Target, a RecX family transcriptional regulator from Oenococcus oeni (possibly one domain of it): RLKDEKYLDDKIYAENFVRTQANLQAAGPLVISQKLKLVGIPNTDIEAALAVYETNDQMENALSLAEKYQKHYSKNSIIKQKQKINQALYTKGYDSDLIKATIDKLVFEEDNKQQLE
Binder, the nanobody that serves as the first parent sequence: QVQLQESGGGLVMTGGSLRLSCAVSGRTSSVSVMAWFRQAPGKEREFVSGMKWRRGFTYSADSVKDRFTISRDKTKNTVYLQMNSLKPEDTAVYYCAAQERYTIGSYYNPGYYDYWGQGTQVTVSS

In silico complex, binder last:
């Protein structure tokens, strides 16, 4: 049926969209989900597509962004840097638990002990 | 442009351990993901464990994730697979593989891997 062909197309579209957004934009799953909803993809297809975007891949993307943001905000206090990075990652579509884990993995000036060796 | 050479295979008793090595040479800076696959006779090549090269995040097939550990030594450009609590079902040729450009969600799919080693035989006897 024509309806079945549309649902199959939705699944393929959603999966490719997740890959493109994650690979090229380092977008988080919440923004990807939001964009897929706007183009009419059913929630079940969105959830299935996002399953390929596992926590380790999200963390690597978030860390790559966070390192760039850290450099961008390097003149701010460490507290302010963390606040700015948190907000930027939130805007990219990462959830609060993932953002916290990302920031916890960053190296700040007070953790520069290894650089002195 | 990347060459992979496995070693460390052999015959081992059920419950035993074995460590596989994969030496990576050539344009190693272009590698984004390293993985181990295995192929038993008459079966398709299947994913075992993989690692993102930059930060070391790992992935493992459910059937082995409590028994096998992937690791690396960046100094030696070598990837390892530590296999513990081996079972007869683990008998296979084990292959090392690499992706230059990782596609999200592709670590388990052999079709996304650009380079392959020749394989090393692991045989687990009762």
């Amino acid at each position: 049926r024509l309806k079945d062909e549309k649902y199959l197309d939705d699944k393929i579209y959603a999966e490719n969209f997740v890959r493109t957004q994650a690979n090229l934009q380092a977008a988080g799953p919440l923004v990807i989900s939001q964009k897929l909803k706007l183009v009419g993809i059913p929630n079940t297809d969105i959830e299935a597509a996002l399953a390929v975007y596992e926590t380790n891949d999200q963390m690597e993307n978030a860390l790559s962004l966070a390192e760039k943001y850290q450099k961008h905000y390097s003149k701010n206090s460490i507290i302010k840097q963390k606040q700015k990075i948190n907000q930027a990652l939130y805007t990219k579509g990462y959830d609060s638990d993932l953002i916290k884990a990302t920031i916890d993995k960053l190296v700040f000036e007070e953790d520069n002990k290894q650089q002195l060796e | 442009q990347v060459q992979l050479q496995e070693s460390g295979g052999g015959l081992v008793m059920t419950g035993g351990s074995l460590r596989l090595s994969c030496a990576v040479s050539g344009r190693t800076s272009s590698v984004s993901v390293m993985a181990w696959f295995r192929q038993a006779p008459g079966k398709e090549r299947e994913f075992v464990s993989g690692m993102k090269w930059r930060r070391g995040f790992t992935y493992s097939a459910d059937s082995v994730k409590d028994r096998f550990t992937i690791s690396r030594d960046k100094t030696k450009n070598t990837v390892y697979l530590q296999m513990n609590s081996l079972k007869p079902e683990d008998t296979a040729v084990y292959y090392c593989a690499a992706q230059e450009r990782y596609t999200i969600g592709s670590y388990y799919n052999p079709g996304y891997y650009d380079y392959w080693g020749q394989g090393t035989q692991v045989t687990v006897s009762s």

Numbering runs sequentially along each chain shown, so binder positions do not follow an antibody numbering scheme. The structures and the binding effects in this document are all computed predictions; none is a measurement.

The binder meets a mostly helical face of the target with two loops, CDR2 and CDR3. Much of this face is acidic: target residues E54, D57, E60 and E67 all lie within reach. Between and beside them are greasier or neutral residues, including A22, V52, Y53, N56, M59, L63 and S64, with R19 and N23 at one side.

In CDR2, binder K52 pairs with target D57, R54 with E67, and R55 with both E60 and E67, while F57 lies against N56, M59, E60 and L63. Binder Y59 contacts N56 and D57. In CDR3, binder Y102 contacts D57, T103 touches R19, I104 settles among A22, V52, Y53 and D57, and Y107 contacts E54. Each problem below changes the current parent sequence and asks what follows.

## Candidate 1: R55V

Problem: Binder R55 sits in the middle of CDR2. What happens when valine, shorter and uncharged, replaces this arginine?

Solution: The candidate ranks lower than the parent sequence, which is kept. Arginine forms salt bridges with target E60 and E67, hydrogen-bonds to S64 and to the backbone of E60, and lies against L63. Valine keeps only packing against E60. The likely reason is that a small hydrocarbon side chain cannot replace polar, charged contacts with two acids.

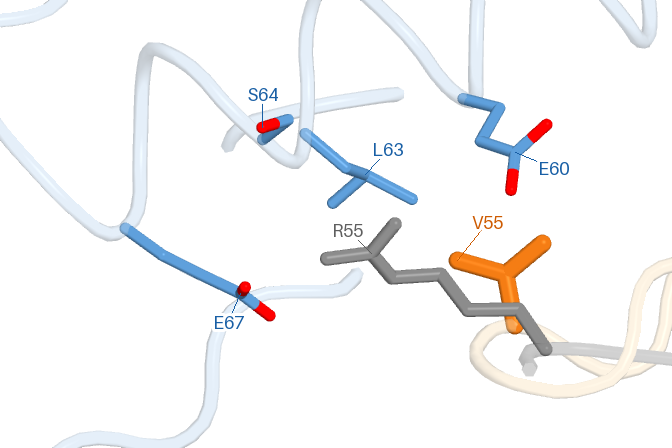
Binder R55V in close-up, with the old side chain in gray, the new one in orange and target residues E60, L63, S64 and E67 in blue. Here and below, any dashes link polar atoms that lie close in one sampled model; the text goes by what most predictions agree on, which may be fewer bonds.

## Candidate 2: R54A/G105L/Y107S

Problem: One mutation trims a CDR2 arginine to alanine. The other two alter CDR3, enlarging G105 to leucine and cutting Y107 down to serine. How does the trio fare?

Solution: Predicted binding is much weaker, and the parent sequence stands. In that parent, binder R54 forms a salt bridge with target E67, Y107 hydrogen-bonds to and packs against E54, and G105 makes only slight contact with R19, V52 and D57. The candidate's own placement is too uncertain to read new contacts from. Losing a charge and an aromatic ring may both hurt, but the three effects cannot be separated.

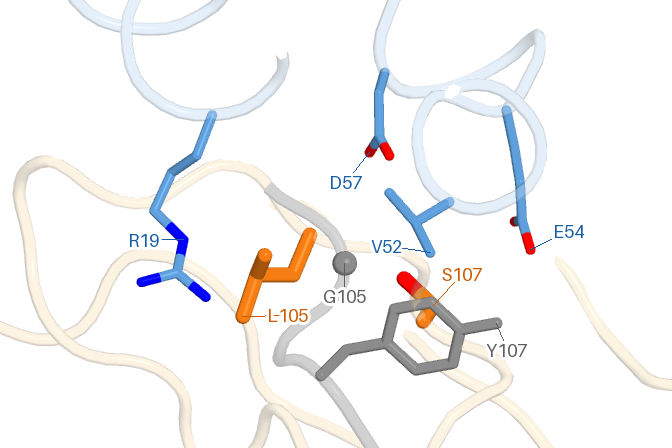
Binder mutations G105L and Y107S, shown with target residues R19, V52, E54 and D57.

## Candidate 3: T103S

Problem: Binder T103 lies in CDR3. Serine keeps the hydroxyl and drops a methyl group. Does so small a mutation matter?

Solution: It is predicted to be beneficial, and T103S becomes part of the parent sequence. Threonine packs against target R19; serine instead hydrogen-bonds to target N23, and neighboring binder I104 now packs against R19. The smaller side chain perhaps suits this spot better by allowing both contacts.

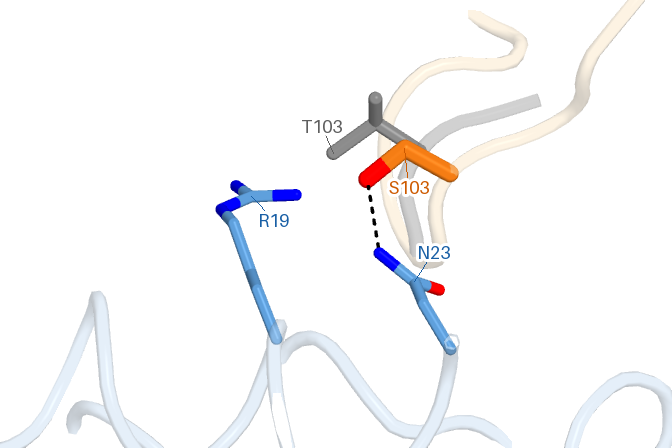
Binder T103S beside target residues R19 and N23.

## Candidate 4: Y102N

Problem: Binder Y102, in CDR3, is replaced by asparagine, which is polar but has no aromatic ring. Can it do the same job?

Solution: In silico, this candidate underperforms the parent sequence by a wide margin and is set aside. Tyrosine both packs against target D57 and hydrogen-bonds to it. No trustworthy position is predicted for asparagine, so its contacts remain unknown. A plausible reading is that the ring's bulk matters here, since asparagine is also capable of hydrogen bonding.

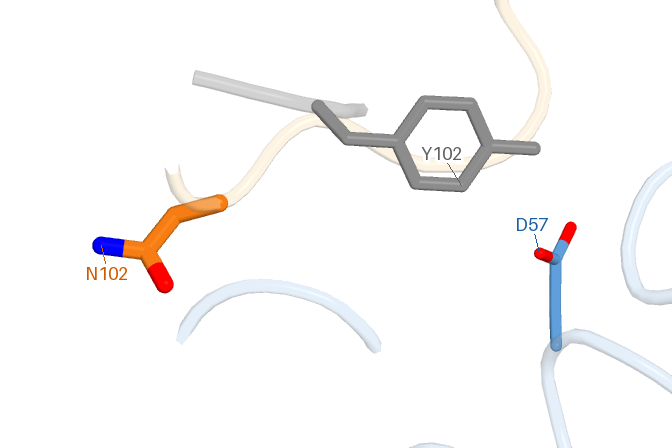
Binder Y102N laid onto the earlier design's pose, near target D57.

## Candidate 5: R55L

Problem: Position 55 of the binder returns, this time with leucine, which is larger than valine. Does more greasy surface make up for the missing charge?

Solution: The mutation is computed to be unfavorable, and arginine stays. Leucine does preserve the packing against target E60 and L63, but the salt bridges to E60 and E67 and the hydrogen bond to S64 disappear. Nearby, binder F57 no longer packs against L63, and the backbone hydrogen bond from binder T58 to target N56 is lost. Packing alone seems insufficient beside two acids.

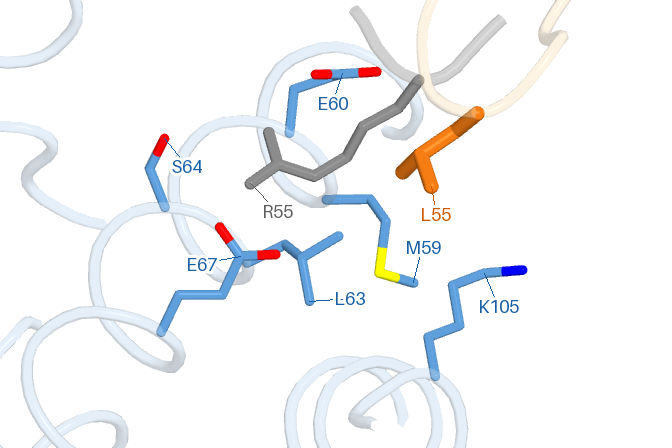
Binder R55L with target residues M59, E60, L63, S64, E67 and K105.

## Candidate 6: R55S

Problem: Serine offers the opposite compromise at binder position 55: polar, but small. Is polarity enough?

Solution: Far from it, according to the prediction, which places this candidate well below the parent sequence; R55 remains. Serine manages a hydrogen bond to target E60, but contact with L63, S64 and E67 is gone, and binder F57 again loses its packing against L63. The side chain is probably too short to serve this stretch of the target.

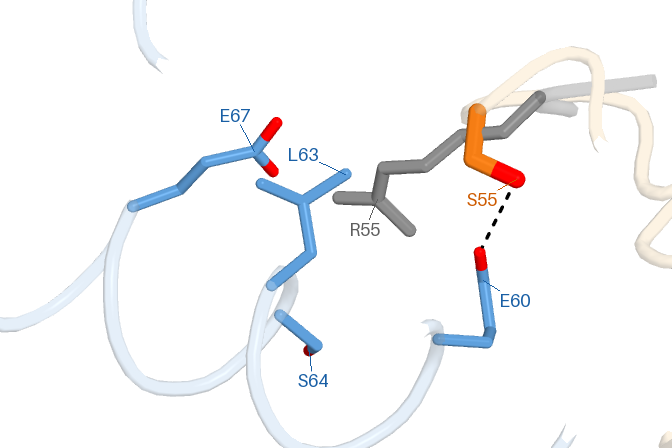
Binder R55S facing target residues E60, L63, S64 and E67.

## Candidate 7: R54H

Problem: Next to it in CDR2, binder R54 becomes histidine, a shorter side chain that is often uncharged near neutral pH. What is the effect?

Solution: The mutation is predicted to be strongly deleterious, so the parent sequence is unchanged. Arginine's salt bridge with target E67 vanishes, and histidine finds no lasting contact of its own. Binder R55 also loses its salt bridge with E60. Shorter reach and weaker positive charge offer a reasonable explanation.

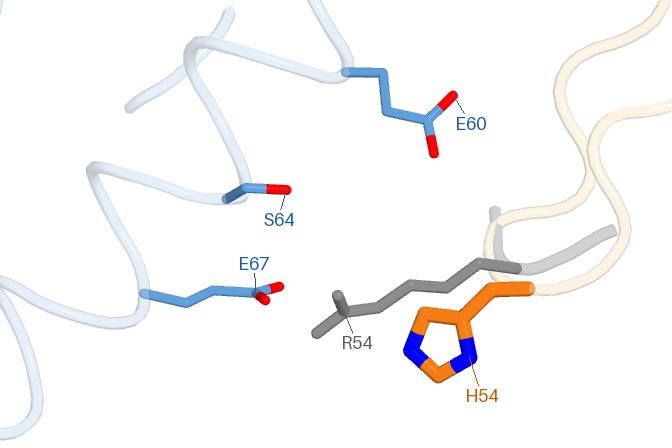
Binder R54H near target residues E60, S64 and E67.

## Candidate 8: R54K/Y102H/G105F

Problem: Here lysine replaces R54 in CDR2, while in CDR3 histidine replaces Y102 and phenylalanine replaces G105. Does the combination hold together?

Solution: Predicted binding falls sharply, and none of the three mutations is carried forward. The parent has the R54 salt bridge with target E67, the Y102 contacts with D57, and a glycine at 105 that only grazes R19, V52 and D57. The model does not settle on a dependable arrangement for the candidate. Its contacts therefore cannot explain the drop, nor can the blame be assigned to one mutation.

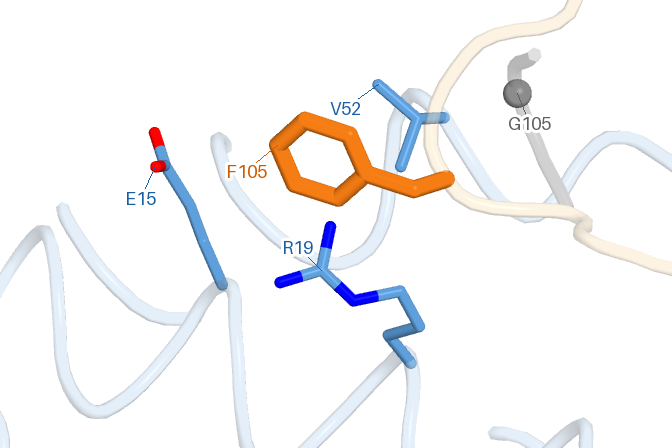
Binder G105F with target residues E15, R19 and V52.

## Candidate 9: Y59R

Problem: Binder Y59, at the far end of CDR2, becomes arginine. With so many acids on the target, is another positive charge welcome?

Solution: This candidate ranks lower, and tyrosine is retained. Tyrosine packs against target N56 and hydrogen-bonds to D57; arginine gives up both and forms a salt bridge with E54. That acid is the partner of binder Y107, which now loses its hydrogen bond and packing there. The new charge appears to replace existing contacts rather than add to them.

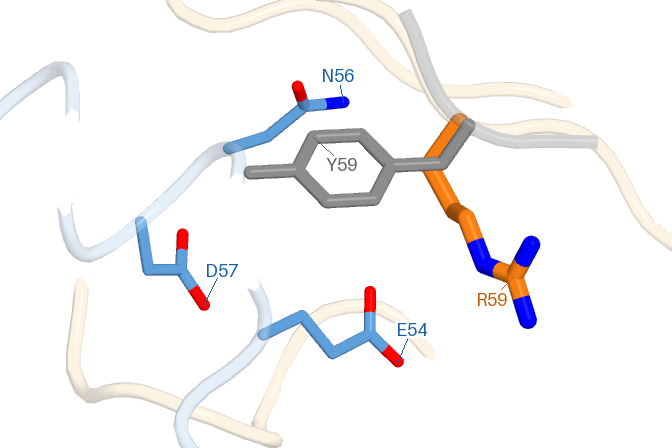
Binder Y59R with target residues E54, N56 and D57.

## Candidate 10: R54N

Problem: Asparagine at binder position 54 is polar, short and neutral. Can it stand in for arginine?

Solution: Predicted binding is weaker, though the fall is smaller than with histidine at the same position. The parent sequence is kept. The salt bridge to target E67 is lost and asparagine makes no stable contact in its place, consistent with a need for length and charge.

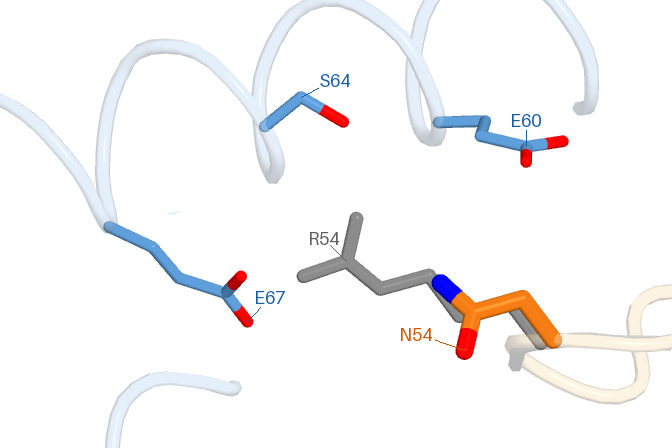
Binder R54N beside target residues E60, S64 and E67.

## Candidate 11: F57N

Problem: Binder F57 is the large aromatic residue of CDR2. What if it becomes asparagine?

Solution: The result is computed to be highly unfavorable, and F57 stays. Phenylalanine packs against target N56, M59, E60 and L63; asparagine offers only a hydrogen bond to E60. Binder S103 and G105 gain hydrogen bonds, to target R19 and D57, but T58 loses its backbone bond to N56 and Y107 its packing against E54. The gains evidently do not compensate, probably because a broad greasy contact is missing.

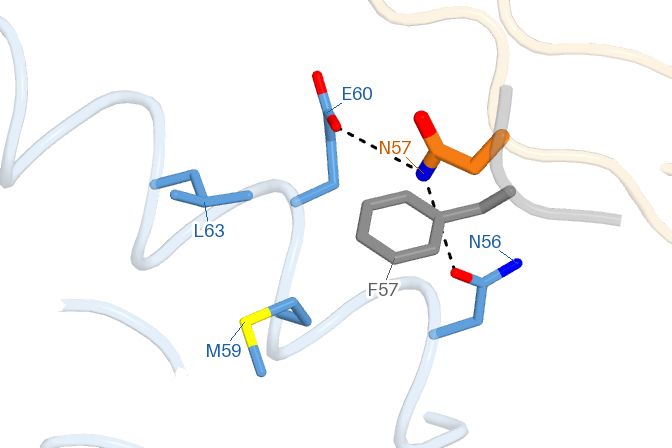
Binder F57N with target residues N56, M59, E60 and L63.

## Candidate 12: R55H

Problem: Binder position 55 is tested with histidine, which combines a ring with polar nitrogens. How does it compare with arginine?

Solution: It outperforms the parent sequence in silico, and R55H is carried forward. The salt bridges give way to hydrogen bonds with target E60 and E67, while packing now covers E60, L63, S64 and E67. Binder F57 also reaches K105, and Y59 packs against D57. Histidine may succeed because it is both polar and flat enough to pack, which valine, leucine and serine are not.

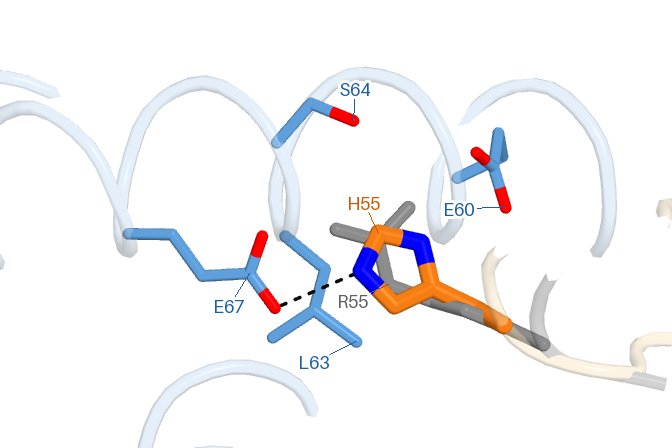
Binder R55H among target residues E60, L63, S64 and E67.

## Candidate 13: R54K

Problem: Lysine now replaces binder R54 on its own, exchanging one long, positively charged side chain for another. Does the choice matter?

Solution: The mutation is predicted to be neutral, and the parent sequence keeps its arginine. Lysine preserves the salt bridge with target E67, which fits the near-equal ranking. The one recorded loss is the packing of binder K52 against E60.

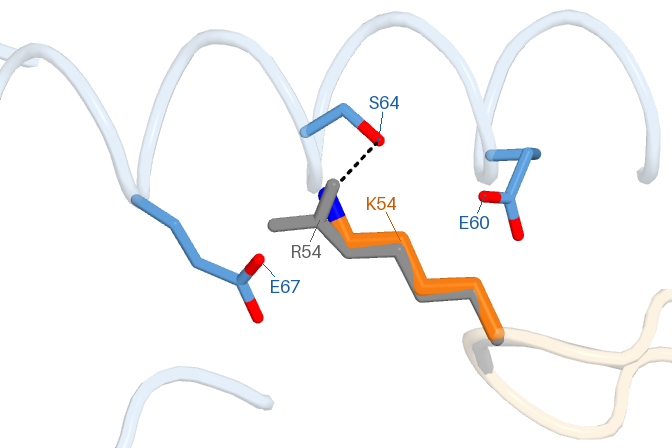
Binder R54K with target residues E60, S64 and E67.

## Candidate 14: K52L/R54K/Q99I

Problem: Two CDR2 mutations, K52L and R54K, join Q99I in CDR3. What does the set do together?

Solution: Predicted binding is stronger, and all three mutations enter the parent sequence. Leucine at 52 gives up a salt bridge with target D57 but still packs against E60. Lysine at 54 hydrogen-bonds to S64 instead of pairing with E67, and binder Y59 no longer packs against D57. Position 99 has no stable target contact before or after. Since R54K alone is neutral, the gain probably involves K52L, Q99I or the combination, but the contacts do not show which.

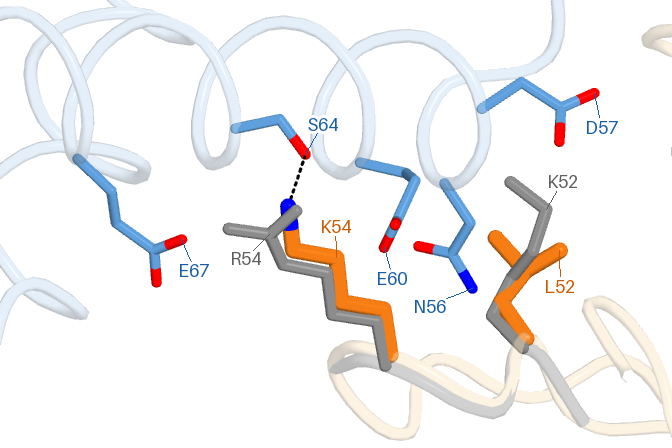
Binder K52L and R54K with target residues N56, D57, E60, S64 and E67.

## Candidate 15: Y102N

Problem: The parent sequence has changed since asparagine was first placed at binder position 102. Does the new background alter the answer?

Solution: It does not: the candidate again ranks far lower, and Y102 is kept. Tyrosine still packs against and hydrogen-bonds to target D57, and asparagine still lacks a reliable predicted position. The repeat strengthens the inference that the aromatic ring matters.

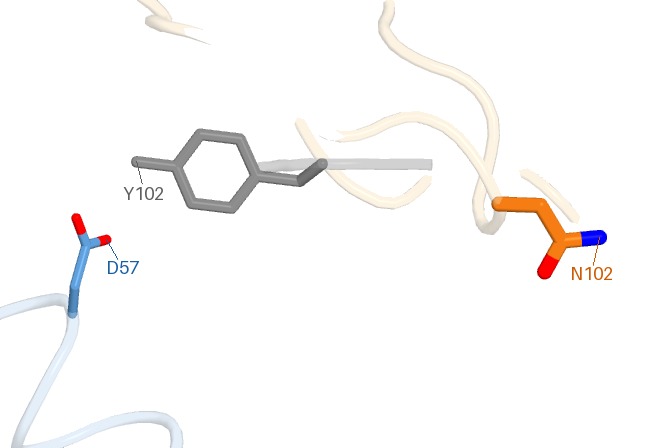
Binder Y102N laid onto the earlier design's pose, with target D57.

## Candidate 16: K54Y/Y102H/S103E

Problem: The last set puts tyrosine at binder position 54, histidine at 102 and glutamate at 103. Can the loops absorb all three?

Solution: The combination is predicted to be severely deleterious, and the parent sequence remains as it was. At stake are three contacts: K54 with target S64, Y102 with D57, and S103 with N23. The candidate's pose is too uncertain to show what replaces them. Adding a negative charge near an acidic surface could contribute, but no single mutation can be held responsible.

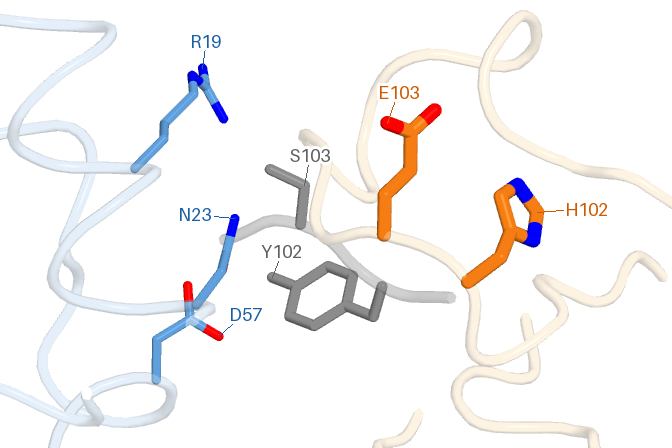
Binder Y102H and S103E laid onto the earlier design's pose, with target residues R19, N23 and D57.

## The resulting design

The best-ranked sequence carries K52L, R54K, R55H, Q99I and T103S, and its predicted binding is far stronger than that of the starting nanobody.

Final binder: QVQLQESGGGLVMTGGSLRLSCAVSGRTSSVSVMAWFRQAPGKEREFVSGMLWKHGFTYSADSVKDRFTISRDKTKNTVYLQMNSLKPEDTAVYYCAAIERYSIGSYYNPGYYDYWGQGTQVTVSS

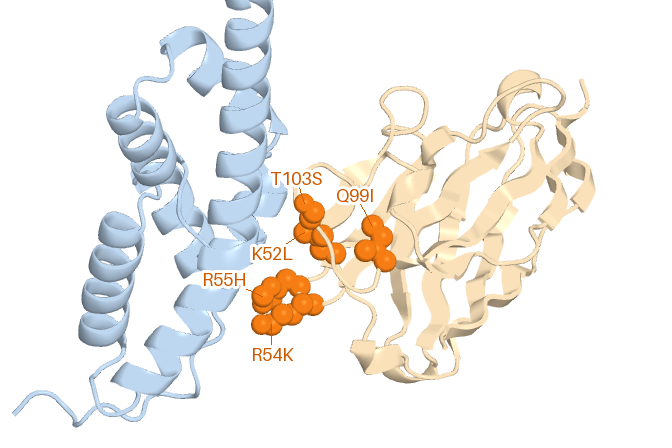
The whole final complex, with the target in pale blue, the binder in pale orange and the side chains that differ from the start as orange spheres.

## What this target wants from a binder

The predictions favor a binder that combines aromatic packing with polar contacts to the acidic helical face. At binder position 57, they favor phenylalanine over asparagine, so a large greasy side chain looks valuable against target N56, M59, E60 and L63. At 102, tyrosine beside D57 is strongly preferred to asparagine in both backgrounds; histidine appears only in poor combinations.

Position 55 favors histidine, then arginine. Valine, leucine and serine each supply only part of what is needed near E60 and E67. Position 54 favors a long, positive side chain, with arginine and lysine about equal, and histidine or asparagine worse. More charge is not always better, however: arginine at 59 ranks below tyrosine.

At 103, small serine is preferred to threonine, while glutamate is untested alone. Leucine at 52 and isoleucine at 99 belong to a successful set, but their separate worth is unknown. Changes at 105 and 107 occur only in unsuccessful sets, so keeping glycine and tyrosine there is the cautious choice. Binder I104 touches many target residues, including V52 and Y53, but is never varied, so its importance is only suggested by its contacts.